Biochemist: The target is an HPt domain-containing protein from Gemmatimonadota, possibly just one domain of it. What site does our 79-residue minibinder face?

Target: MDLSQYAELFLAESREHLSACNQLLLEWERQPAGLTPVSGLFRAVHTVKGMAATMGYARVTDLAHRMESLLDVLRRGAHPATDQLLQLLFRARDALERAVELSVVGRERELEVAEIVADLEHAALRVAAGKVGTPAEAPSEAGGRSSRRRRRAAWCR

Starting binder: PPSPPRPFSEEEENRREERALWRQFAENAEDFLEGDYDPSLLRFALRLLRQVREEFPELGDDDRDELEATIRALEDFLQ

Structure prediction before any mutation:
């Protein structure tokens, strides 16, 4: 069995989705509150993860999973793009493309992913912590005035 | 108790590898059909299985029937 033909199909399909990720990241940068770019990013990365799992490319699968988890939290919370998130996601997209290219030639071990995986995990936790409402940041303050009251009403629903 | 494994001929070993590969692709396709509803994944699986069908025209009749049934299921779903 010559697996190179199947690897070539995986490479071509993955590159299509990763090119779409690049375009969606640029669109999200232009429209930081837009949900369409982040939802498209989530779907594209989810597809790359599934294709990599089918091929048995564990490094691609793990990196795509971590990227997907961050995108899921961002999508579900309608979190706007920030410069830090965009830079991280561009780095992750680039690392994912390298992982795809190395995996199809049997060299996935050459790519170090520990740093980008840790960065993705930390970002996901930070975004989730902000969404579960760390409103406790307000209790020590005696003058919670009208802006605090507005935020409380919205969150208490 | 199981007897000691015997070495397979080159042709037998190739046929075992072929079965393992297309079954891996088919299992992932069935998982995508049942739980992970993503048409892009199903199209990828379909393309892989069609390529296996073209590369291994000498599959045994039972294996070919199973491969064709899986391909048809994917085609029907993706219509």
């Amino acid at each position: 069995m010559d697996l190179s033909q199947y690897a070539e199909l995986f490479l071509a399909e993955s590159r299509e989705h990763l090119s779409a990720c690049n375009q969606l990241l640029l669109e999200w940068e232009r429209q930081p509150a837009g949900l369409t770019p982040v939802s498209g990013l989530f779907r594209a990365v989810h597809t790359v993860k599934g294709m990599a799992a089918t091929m048995g490319y564990a490094r691609v699968t793990d990196l795509a999973h971590r990227m997907e988890s961050l995108l899921d939290v961002l999508r579900r919370g309608a979190h706007p793009a920030t410069d830090q998130l965009l830079q991280l996601l561009f780095r992750a997209r680039d690392a994912l493309e390298r992982a795809v290219e190395l995996s199809v030639v049997g060299r996935e071990r050459e790519l170090e992913v520990a740093e980008i995986v840790a960065d993705l995990e930390h970002a996901a936790l930070r975004v989730a912590a902000g969404k579960v409402g760390t409103p406790a940041e307000a209790p020590s303050e005696a003058g919670g005035r009208s802006s605090r009251r507005r935020r409380r009403a919205a969150w208490c629903r | 108790p199981p007897s000691p494994p015997r070495p397979f001929s080159e042709e037998e070993e190739n046929r075992r590898e072929e079965r393992a590969l297309w079954r891996q692709f088919a299992e992932n396709a069935e998982d995508f059909l049942e739980g992970d509803y993503d048409p892009s994944l199903l199209r990828f699986a379909l393309r892989l299985l069609r390529q296996v069908r073209e590369e291994f025209p000498e599959l045994g009749d039972d294996d070919r029937d199973e491969l064709e049934a899986t391909i048809r299921a994917l085609e029907d779903f993706l219509q």

Structural biologist: A mostly helical surface. The target offers a hydrophobic patch around Tyr6, Leu9, Phe10, Met51 and Met55, along with polar Gln5, Glu13, His46, Thr47 and Thr54, and Met1 at its terminus. The binder covers it with two helices and adjoining loops. Every structure and binding outcome here is computed, and none is measured.

Biochemist: What does p.Trp22Phe do in the binder's first helix?

Structural biologist: It is computed to be strongly favorable and becomes the baseline. Neither ring touches the target steadily. Elsewhere, binder Gln24 gains a hydrogen bond to the target's Met55 backbone, while binder Leu21 and Glu55 lose packing against target Leu3 and Gln5. The smaller ring may help indirectly, but the contacts don't explain so large a gain.

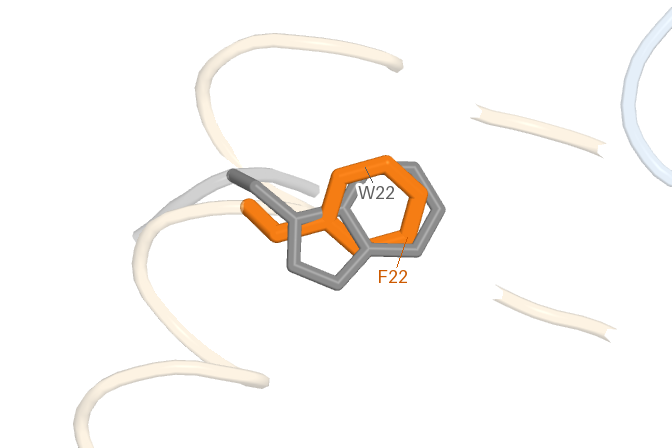
The binder's p.Trp22Phe, old side chain gray and new orange, with no target residues (blue in close-ups) near enough to draw. The close-ups each come from a single predicted structure, whose polar contacts are dashed; the text follows the consensus of the predictions, so the two can differ.

Biochemist: And p.Leu21Phe next door?

Structural biologist: That is computed to be highly unfavorable. Leucine rests against target Met1 and Tyr6, whereas phenylalanine leaves the complex without a reliable placement. Both are hydrophobic, so the rigid ring's shape may be the problem.

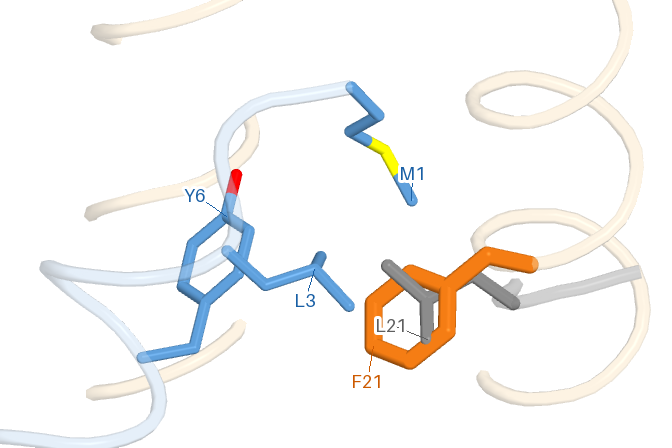
The p.Leu21Phe change beside target Met1, Leu3 and Tyr6.

Biochemist: What about p.Asp36Met, in the connecting loop?

Structural biologist: It too is computed to be very unfavorable. In this baseline, aspartate only grazes target Arg43 and His46, yet with methionine the binding arrangement becomes uncertain. A negative charge may suit those neighbors, or aspartate may shape the loop.

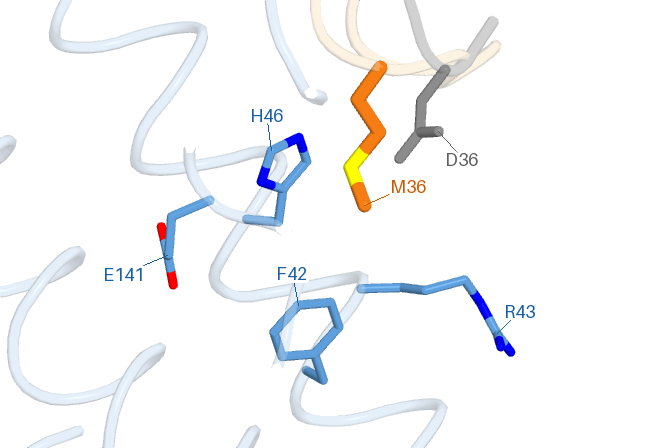
The p.Asp36Met change with target Phe42, Arg43, His46 and Glu141.

Biochemist: How does p.Asn14Thr fare in the first helix?

Structural biologist: Computed to be favorable, it joins Phe22 in the baseline. Asparagine brushes target Met1, and threonine has no steady contact, but binder Glu17 now lies against that methionine. The benefit may come through this neighbor.

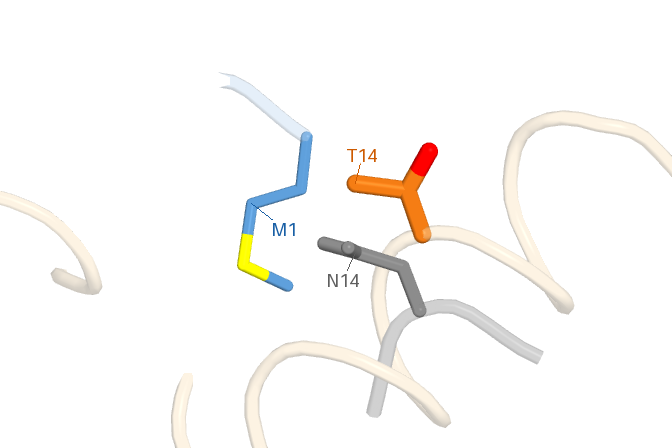
The p.Asn14Thr change near target Met1.

Biochemist: Moving to the second helix, what about p.Leu48Phe?

Structural biologist: The change is computed to be strongly unfavorable. Leucine nestles against target Tyr6 and Met55, and the phenylalanine version has no dependable docking. I infer that the ring crowds a space leucine already fills.

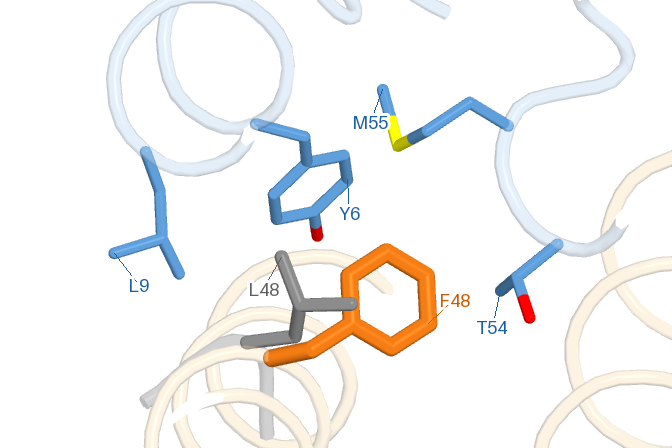
The p.Leu48Phe change among target Tyr6, Leu9, Thr54 and Met55.

Biochemist: Does p.Gln24Asn matter?

Structural biologist: Yes, it is computed to be markedly unfavorable. Both amides hydrogen-bond to the target's Thr54 backbone, and asparagine also presses against that residue. However, the binder shifts, and its Phe25 and Ser40 lose their packing with target Tyr6 and Thr47. Keeping the bond with a shorter arm may pull the other contacts out of place.

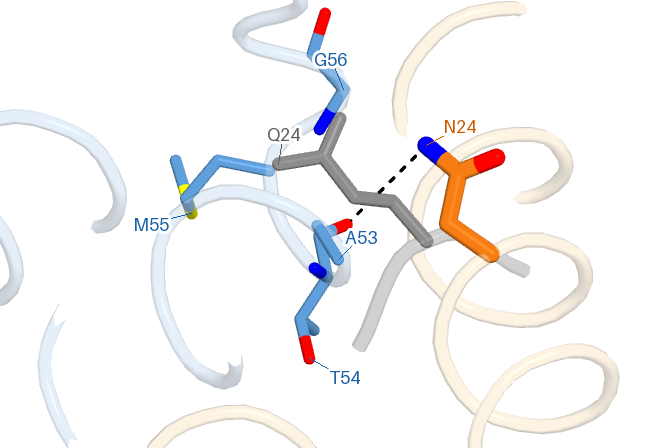
The p.Gln24Asn change by target Ala53, Thr54, Met55 and Gly56, with the old binder overlaid on the new pose.

Biochemist: And p.Val52Ala, in the second helix?

Structural biologist: This candidate is computed to be very unfavorable. Alanine still meets target Tyr6, as valine does, but offers less hydrophobic surface, which may explain the cost. Binder Glu17 also leaves target Met1, and a new hydrogen bond from binder Asn28 to the target's Ala53 backbone doesn't compensate.

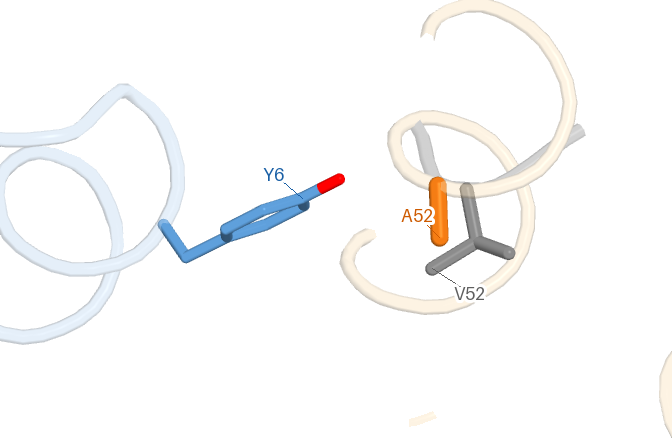
The p.Val52Ala change against target Tyr6.

Biochemist: What happens with p.Ser40Ala, early in that helix?

Structural biologist: It is computed to be about neutral, so serine stays. Serine sits against target Thr47, while alanine only skims Thr47 and His17. The hydroxyl seems dispensable.

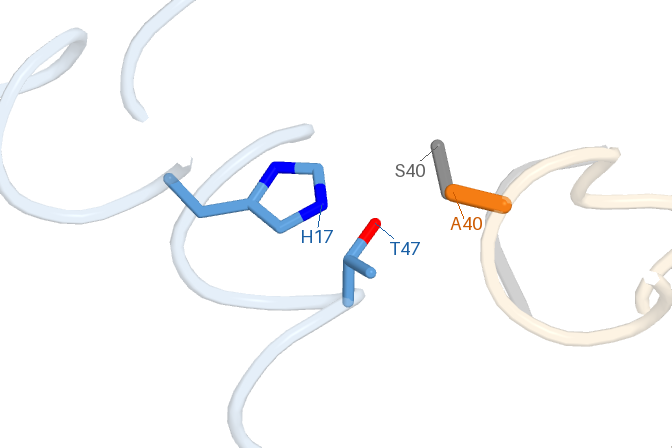
The p.Ser40Ala change near target His17 and Thr47.

Biochemist: Back at position 52, how is p.Val52Thr?

Structural biologist: Threonine is computed to be unfavorable, though less so than alanine. Valine's packing on target Tyr6 fades to a light touch. The shapes are similar, so replacing a methyl with a polar hydroxyl probably makes a poorer partner for the ring.

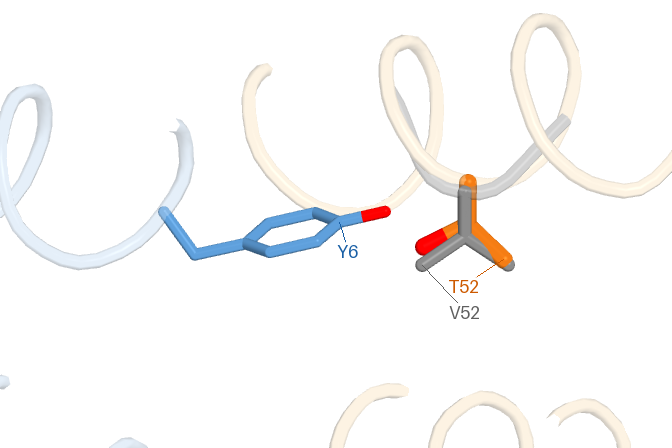
The p.Val52Thr change beside target Tyr6.

Biochemist: What of p.Glu17Ile, in the first helix?

Structural biologist: That is computed to be sharply unfavorable. Glutamate lies along target Met1, and although isoleucine might seem a natural partner for methionine, no convincing complex emerges. Glutamate's flexibility or charge could matter, but the contacts don't say which.

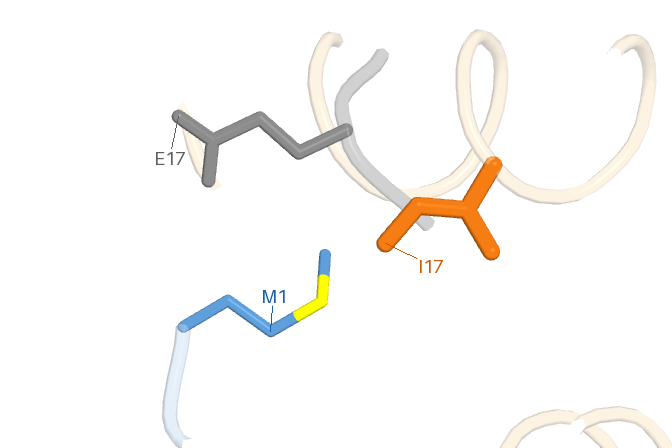
The p.Glu17Ile variant superposed on the baseline pose, near target Met1.

Biochemist: And p.Val52Tyr?

Structural biologist: Tyrosine is computed to be strongly unfavorable. Valine's contact with target Tyr6 gives way to an uncertain pose, perhaps through crowding. With smaller, more polar and larger replacements all losing, this spot appears to need valine's size and nonpolar character together.

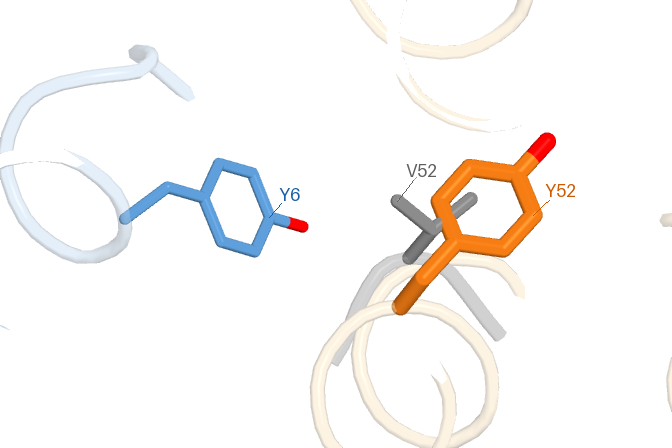
The p.Val52Tyr change next to target Tyr6.

Biochemist: How about p.Arg47Phe, in the same helix?

Structural biologist: It is computed to be heavily unfavorable. Arginine both leans on target Leu9 and forms a salt bridge with Glu13. Phenylalanine cannot pair with that charge, which plausibly explains why this candidate has no trustworthy placement.

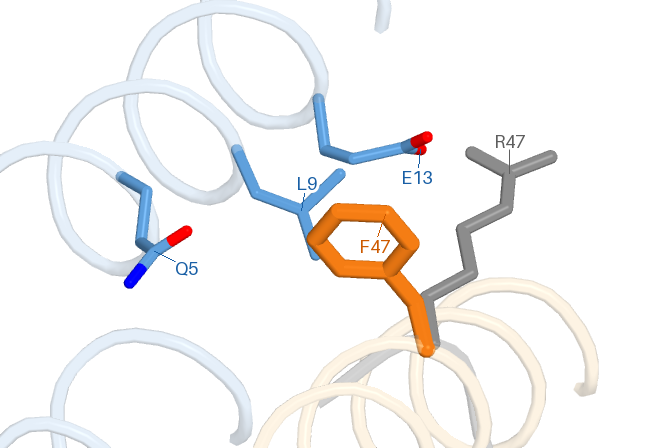
The p.Arg47Phe variant overlaid on the baseline pose, with target Gln5, Leu9 and Glu13.

Biochemist: What does p.Asp31Thr do, late in the first helix?

Structural biologist: The effect is computed to be negligible, and aspartate remains. Neither side chain engages the target steadily, so there is little at the interface to disturb.

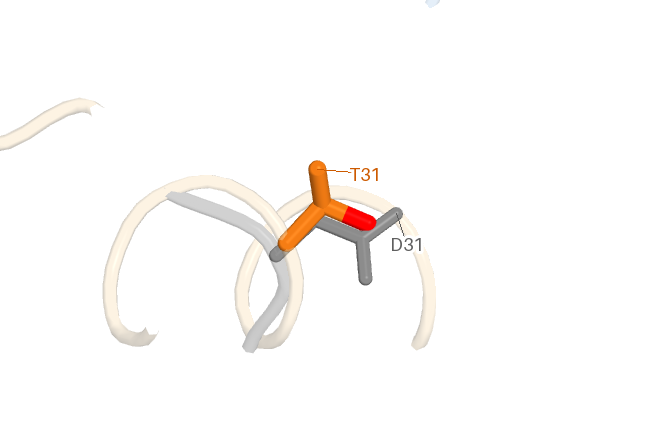
The p.Asp31Thr change, with no target residue close enough to show.

Biochemist: And p.Glu18Leu, earlier in that helix?

Structural biologist: Leucine is computed to be very unfavorable. It touches target Met1 as glutamate does, but the binder moves. Its Gln24, Ala29 and Asp38 gain packing against target Thr54, Trp155 and His46, respectively. Meanwhile binder Leu21 and Phe25 leave target Tyr6, and Gln24 loses its backbone hydrogen bond. The new contacts seem poor substitutes.

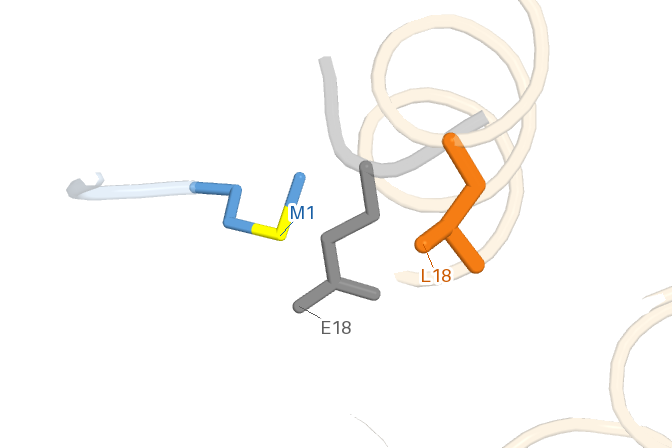
The p.Glu18Leu change near target Met1, with the old binder superposed on the new pose.

Biochemist: Returning to position 40, what about p.Ser40Met?

Structural biologist: That change is computed to be unfavorable. Methionine reaches target His17 instead of serine's partner, Thr47. Binder Glu17 also loses target Met1, and binder Glu55 its hydrogen bond to target Gln5. Since alanine is tolerated, the extra length is the likely trouble.

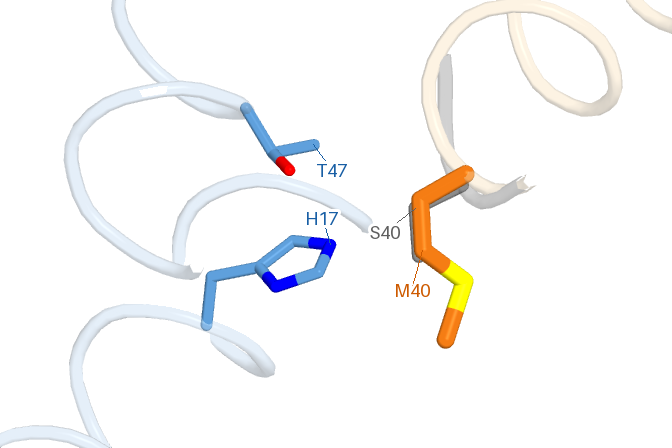
The p.Ser40Met change with target His17 and Thr47.

Biochemist: And p.Tyr37Trp, in the connecting loop?

Structural biologist: It is computed to make little difference, so tyrosine stays. Tyrosine grazes target Arg151 and tryptophan has no lasting contact, suggesting that the touch contributes little.

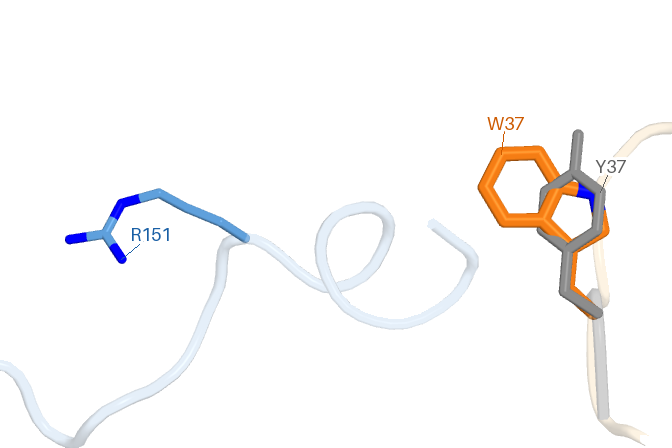
The p.Tyr37Trp change near target Arg151.

Biochemist: Which design comes out best overall?

Structural biologist: The one carrying p.Trp22Phe and p.Asn14Thr. It is computed to be far more favorable than the start, with a confidently modeled interface, although neither new side chain steadily touches the target.

Final binder: PPSPPRPFSEEEETRREERALFRQFAENAEDFLEGDYDPSLLRFALRLLRQVREEFPELGDDDRDELEATIRALEDFLQ

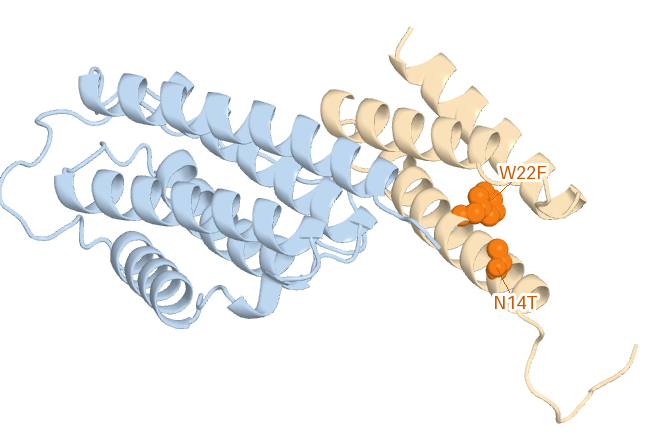
The final complex, target pale blue and binder pale orange, with the changed side chains, Thr14 and Phe22, as orange spheres.

Biochemist: So what does this target want from a binder?

Structural biologist: The predictions favor a closely fitted hydrophobic center, with binder Leu21, Phe25, Leu48 and Val52 around target Tyr6. Binder Phe44 and Leu41 extend that surface over target Met51, though they, like Phe25, are never varied.

Around it, the predictions favor binder Gln24 for its reach to the target's Thr54 backbone, Arg47 opposite target Glu13, Asp36 by target His46, and glutamates at 17 and 18 beside target Met1. Binder position 40 suits a small side chain. Away from the contacts, Phe22 and Thr14 are preferred, while 31 and 37 tolerate the changes tried.

They argue against aromatic rings at 21, 48 or 52, a smaller or polar residue at 52, a shorter amide at 24, a long side chain at 40, and hydrophobic replacements for those charged contacts.